Design review of a minibinder against an Archangium imm11 family protein

The target is an imm11 family protein from Archangium, possibly a single domain of it.

Target sequence: MPFFSVRYPGQALDYTETEATAVVSHRFVSLCEQLGIQNDVQFIPARVENQSEGYFILNTLHIIRCIDEARCEEVTFWEPRHGEPERVGEYRNVAGLRIDPTKVGGAHIFRPWGWTVVLIVSERVKLAMEEEGLTGARFIEV

Starting binder: RFIIELSDNLHIVGLKYIQNGIEFRVVRDPKDYSKKLSFKLNKDYDDIEFSDNLTEEDKESIRKFVEEHLKGKGPLLQ

Predicted starting complex, target first:
Amino acid sequence: MPFFSVRYPGQALDYTETEATAVVSHRFVSLCEQLGIQNDVQFIPARVENQSEGYFILNTLHIIRCIDEARCEEVTFWEPRHGEPERVGEYRNVAGLRIDPTKVGGAHIFRPWGWTVVLIVSERVKLAMEEEGLTGARFIEV
Amino acid sequence: RFIIELSDNLHIVGLKYIQNGIEFRVVRDPKDYSKKLSFKLNKDYDDIEFSDNLTEEDKESIRKFVEEHLKGKGPLLQ
Repeated sequence: MPFFSVRYPGQALDYTETEATAVVSHRFVSLCEQLGIQNDVQFIPARVENQSEGYFILNTLHIIRCIDEARCEEVTFWEPRHGEPERVGEYRNVAGLRIDPTKVGGAHIFRPWGWTVVLIVSERVKLAMEEEGLTGARFIEV
Repeated sequence: RFIIELSDNLHIVGLKYIQNGIEFRVVRDPKDYSKKLSFKLNKDYDDIEFSDNLTEEDKESIRKFVEEHLKGKGPLLQ
């Protein structure tokens, strides 16, 4: 089953991302409820700059060790010499991200452990977002 | 940019996942990001670490926010 990282190209409509925080419209919340996957996430009411309608922070409840290091284009790790001891063992850079889908279990929305700058959705979620015409997200297969 | 109001004088303006939880960046004025105020939740949302310069009223607003919106466990490491 393919999985996709979610990208945001710069216009806040139904999905946007800032500082690795996903911000979603009420339409996205309703979609998750319709799909029965609302238990993968928490929605926190928020206001978005220059928007009069309400939005929600999407907080993922799943952070999964799923990066397939051998299939990524580049993987580097934080080491003690880099001066950030609390980050040692986490990914320092990941290019051409690929995941091992056998690690995901039943999650439909999650972030990779150690590389939480990306949000990953299942194909089911991606297709539903596209069918409903939700705007603001682009998808890259991982 | 997003804002979550905790009180009249305290606003969440950032969230990032850290190794054992979530860190929230807070400001007193949404137009002034110069102060380095924050709080951190562990993965189970049962321990809150506060930065310096938060008042007791600030901390209570944060506790209420956590109870009201984050109920239960935070992001799970799998």

All structures and binding outcomes here are computed predictions, not measurements.

Trial 1 makes four binder replacements: F to L at position 2, I to S at position 4, Y to F at position 17 and L to F at position 70. F2 rests on target T18, T21, A46 and I57, and I4 on target A46. Y17 hydrogen-bonds to target N59 and the T60 backbone, while L70 lies against target I44. Together these changes sharply decrease predicted affinity, so the starting binder remains the reference. No reliable pose emerges, leaving the cause unclear.

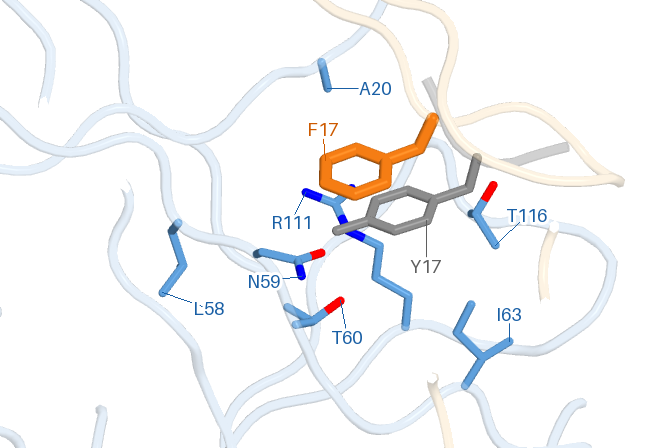
Y to F at position 17 near target N59, T60, I63 and R111, with the old side chain gray, the new one orange and target residues blue. Dashes in these pictures mark polar contacts in a single prediction; some don't hold up in repeat predictions, and the text doesn't count them.

Trial 2 replaces K with R at position 73, a loop site that grazes target Q42 and L61. Predicted binding holds steady, and the reference stays. R73 is just as peripheral, which probably makes the two positive side chains interchangeable.

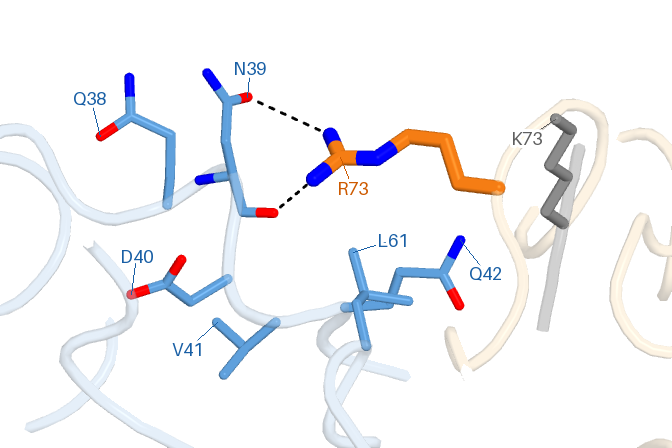
K to R at position 73, with target Q42 and L61.

For trial 3, consider Y to H at position 45, where the loop tyrosine hydrogen-bonds to target N59. It tends to leave predicted binding alone and is not kept. H45 only brushes target Q42, N59 and L61, so that bond seems dispensable, at least with another polar ring in place.

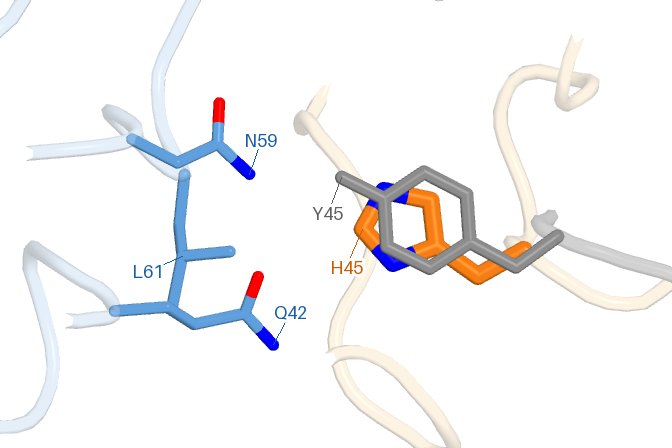
Y to H at position 45, with target Q42, N59 and L61.

Trial 4 looks at L to A at position 15, L to N at position 70 and L to V at position 76. The backbones of these leucines bond to target T21, Q42, and L61 and I63, respectively. The set severely impairs predicted binding and is dropped. With no dependable pose, lost hydrophobic bulk is only a possible explanation.

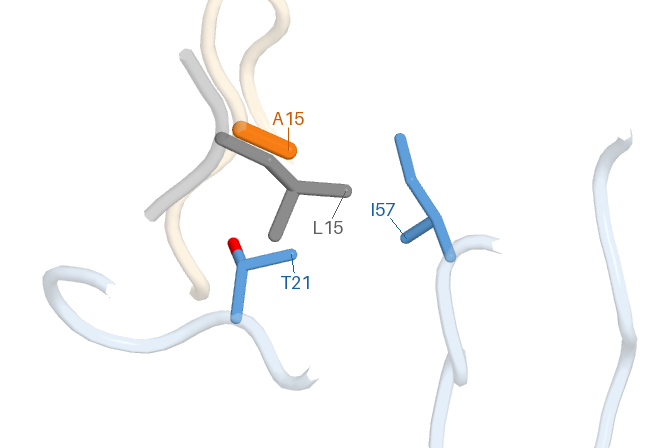
L to A at position 15, with target T21 and I57.

Trial 5 combines R to E at position 1, I to V at position 4, G to S at position 14 and Y to M at position 17. R1 pairs backbones with target E49, G14 has no stable contact, and I4 and Y17 sit as in trial 1. If you make these replacements, predicted binding goes down, so the reference stands. E1 keeps the pairing, and V4 reaches target I44 as well as A46. M17 still touches target I63 and T116 but loses the tyrosine's hydrogen bonds, a plausible cost.

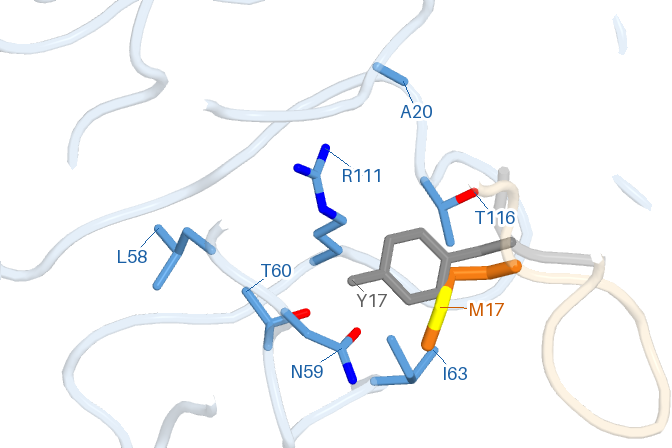
Y to M at position 17, with target N59, T60, I63 and T116.

Trial 6 changes R to N at position 1, L to V at position 15 and L to V at position 70, whose backbones bond to target E49, T21 and Q42, respectively. The combination decreases predicted affinity and is discarded. Those bonds survive, but the shorter V70 no longer reaches target I44, which may explain the decline.

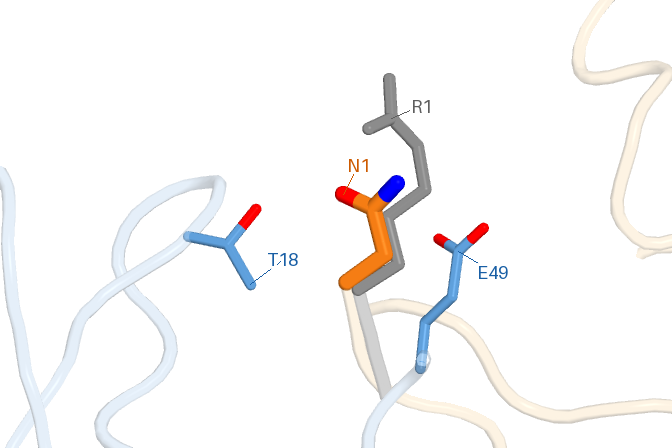
R to N at position 1, with target T18 and E49.

Trial 7 brings I to L at position 22, H to I at position 69 and L to R at position 76. I22 skims target N59, helical H69 leans on target I44 and P45, and L76 pairs backbones with target L61 and I63. Predicted binding improves, and this design becomes the reference. L22 and I69 touch the target only lightly, and R76 keeps the same pairing, so the contacts do not explain the gain.

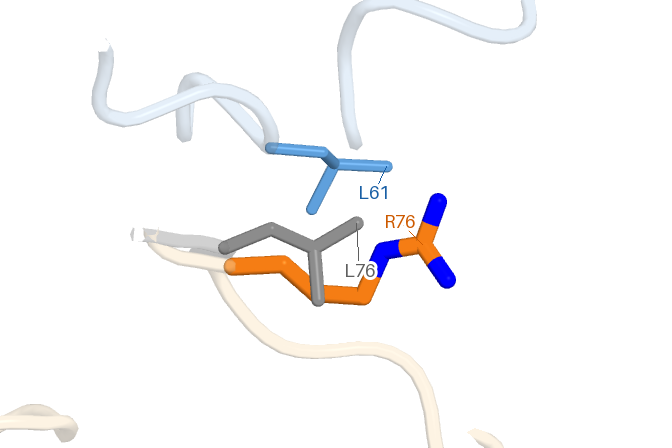
L to R at position 76, with target L61.

For trial 8, consider L to V at position 22, Y to F at position 45 and G to I at position 74. L22 and G74 graze target N59 and L61, respectively, and Y45 now hydrogen-bonds to target Q42 and N59. The set tends to worsen predicted binding and is not kept. None of the new residues holds a contact, and binder L77 leaves target I63. Losing all polarity at position 45 may contribute.

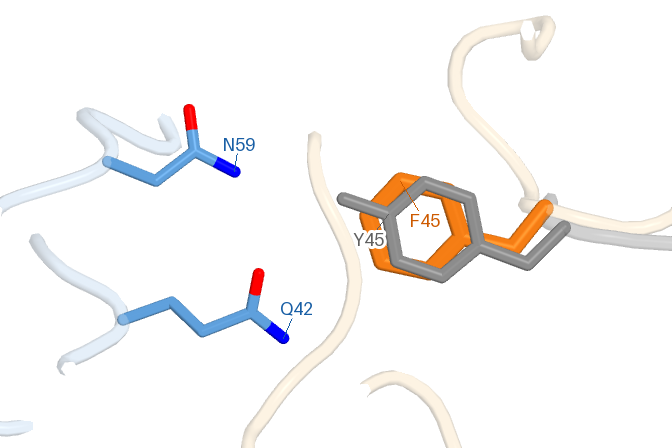
Y to F at position 45, with target Q42 and N59.

Trial 9 looks at Y to F at position 17, L to V at position 70 and L to N at position 77. Y17 bonds to target N59 and T60, L70 meets target Q42 and I44, and L77 covers target I63 and W113. Predicted binding is badly impaired, and the reference stays. F17 lacks the hydroxyl for those bonds, V70 and N77 lose contact, and binder R76 loses its backbone pairing. Several anchors appear to fail together.

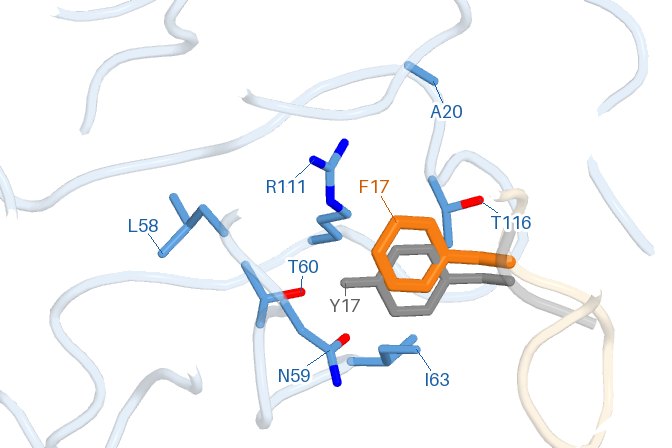
Y to F at position 17, with target N59, T60, R111 and T116.

Trial 10 replaces only L with Y at position 77, over target I63 and W113. If you make this replacement, predicted binding stays put, and so does the reference. Y77 covers the same residues, suggesting that this hydrophobic patch accepts either large side chain.

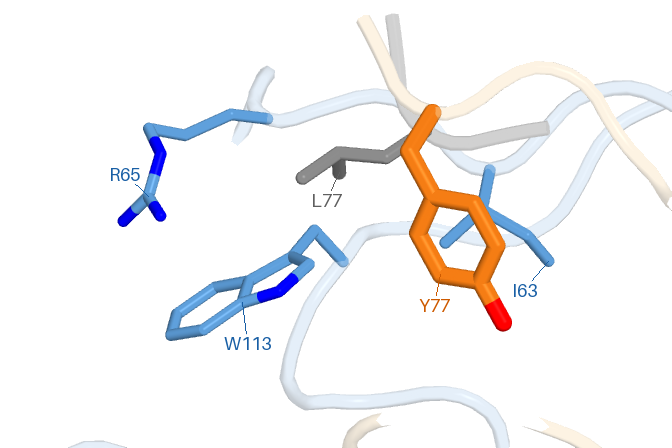
L to Y at position 77, with target I63, R65 and W113.

Trial 11 makes E to D at position 5, Y to E at position 45 and F to K at position 65. E5 forms a salt bridge with target R47, Y45 bonds to target Q42 and N59, and F65 lies on target I44. These changes decrease predicted affinity and are dropped. D5 preserves the bridge, but E45 and K65 disengage. A charged lysine is probably a poor partner for the nonpolar target I44.

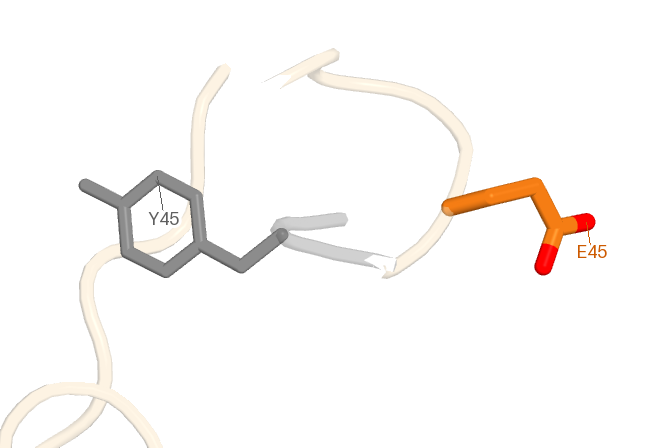
Y to E at position 45, with the old binder laid onto the new pose and no target residue near enough to draw.

Trial 12 combines I to Y at position 4, K to I at position 16 and L to F at position 70. I4 contacts target I44 and A46, K16 target E19, and L70 target Q42 and I44. Predicted binding deteriorates steeply versus the reference, which stays. Y4 loses target A46, I16 hardly reaches target E19, and both F70 and binder F65 come off target I44. The added rings may crowd this patch.

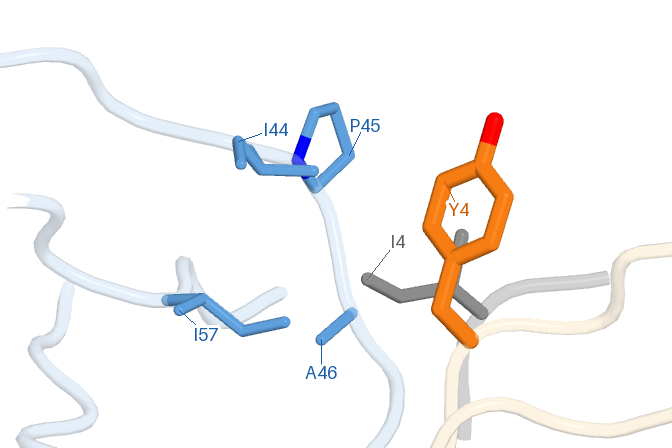
I to Y at position 4, with target I44, P45, A46 and I57.

For trial 13, consider I to T at position 3, Y to F at position 45, R to V at position 76 and Q to Y at position 78. I3 pairs backbones with target R47, R76 with target L61 and I63, and Q78 with target I63 and R65. Y45 bonds to target Q42 and N59. The set tends to worsen predicted binding and is discarded. The pairings persist while F45 again loses contact, making it a suspect, though not an isolated one.

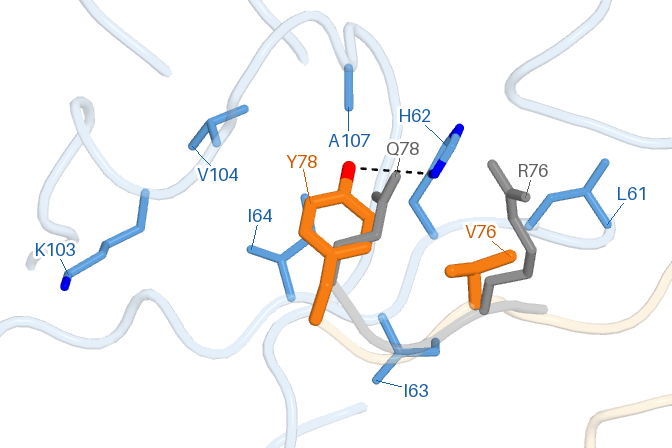
Q to Y at position 78 and R to V at position 76, with target L61, H62, I63 and I64.

Trial 14 looks at Y to H at position 17, a strand site that bonds to target N59 and T60 and nestles against target A20, I63, R111 and T116. This replacement improves predicted binding and becomes the reference. H17 keeps those hydrogen bonds and adds one to target R111. A compact ring able to both donate and accept likely suits this polar pocket, whereas F and M offer no comparable bonding.

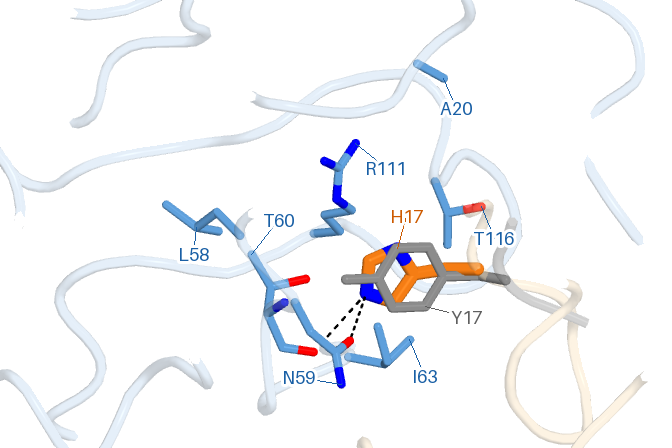
Y to H at position 17, with target N59, T60, R111 and T116.

Trial 15 makes F to V at position 2, G to V at position 74, P to H at position 75 and L to Y at position 77. F2 covers target T21, V23, A46 and I57, G74 skims target L61, P75 rests on target L61 and I63, and L77 on target I63, R65 and W113. If you make all four, predicted binding goes up, giving a new reference. V2 retains target V23 and I57, V74 stays marginal, and Y77 retains target I63 and W113. H75 keeps the proline's contacts and adds a hydrogen bond to target N59, a plausible but untested source of the gain.

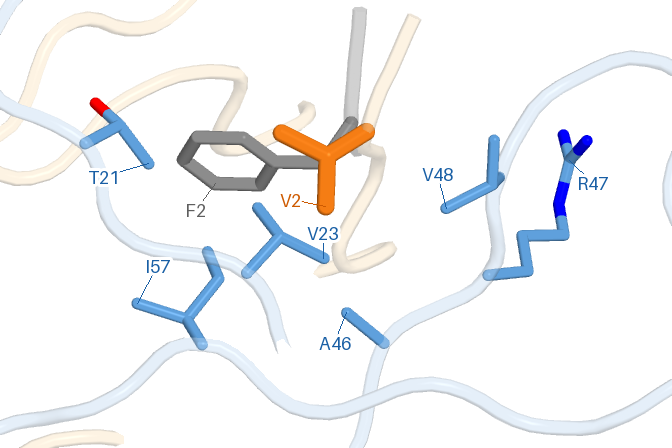
F to V at position 2, with target T21, V23, A46 and I57.

Trial 16 changes Q to R at position 19, L to E at position 22, Y to D at position 33 and Y to F at position 77. Q19 brushes target E90, W113 and G114, L22 grazes target N59, Y33 has no stable contact, and Y77 covers target I63 and W113. The set greatly decreases predicted affinity and is dropped. R19 gains a salt bridge with target E90 and E22 meets target N59, but the binder shifts, F77 disengages and binder H75 loses its hydrogen bond. The new charges may favor a poorer placement.

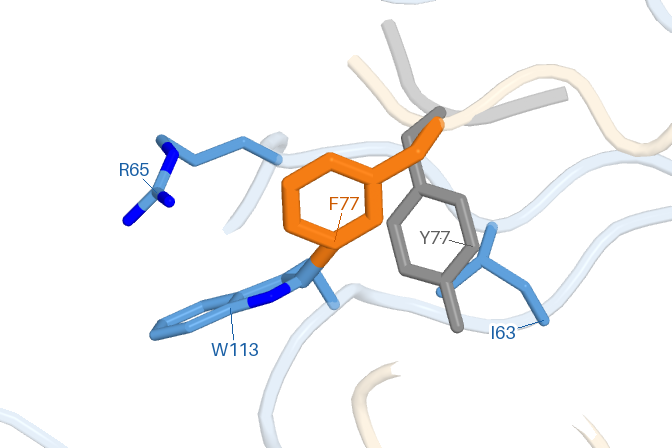
Y to F at position 77, with target I63, R65 and W113.

The best design is that of trial 15, which carries forward the replacements from trials 7 and 14. It has a confidently modelled interface and is predicted to bind far better than the start.

Final binder: RVIIELSDNLHIVGLKHIQNGLEFRVVRDPKDYSKKLSFKLNKDYDDIEFSDNLTEEDKESIRKFVEEILKGKVHRYQ

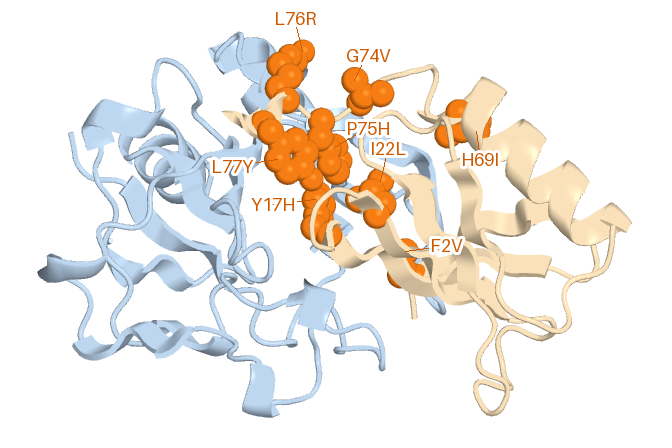
The final complex, with the target pale blue, the binder pale orange and side chains that differ from the start as orange spheres.

The predictions favor a binder that pairs backbones with the target at two places: positions 1 and 3 with target E49 and R47, and positions 76 and 78 with target L61, I63 and R65. These pairings survive several side-chain replacements. Between them, the polar site around target N59, T60 and R111 favors hydrogen-bonding rings, with H at position 17 the best-supported choice, Y or H at position 45, and H at position 75.

Nonpolar side chains are favored on target V23, I44, A46 and I57, supplied by V2, I4, L15, F65 and L70. An acidic residue at position 5 meets target R47, and L or Y at position 77 covers target I63 and W113. The predictions argue against F or M at position 17, F or E at position 45, a ring at position 4, a charge at position 65, N or F at position 77, and replacing L70. All of those warnings come from combined replacements, so each is provisional.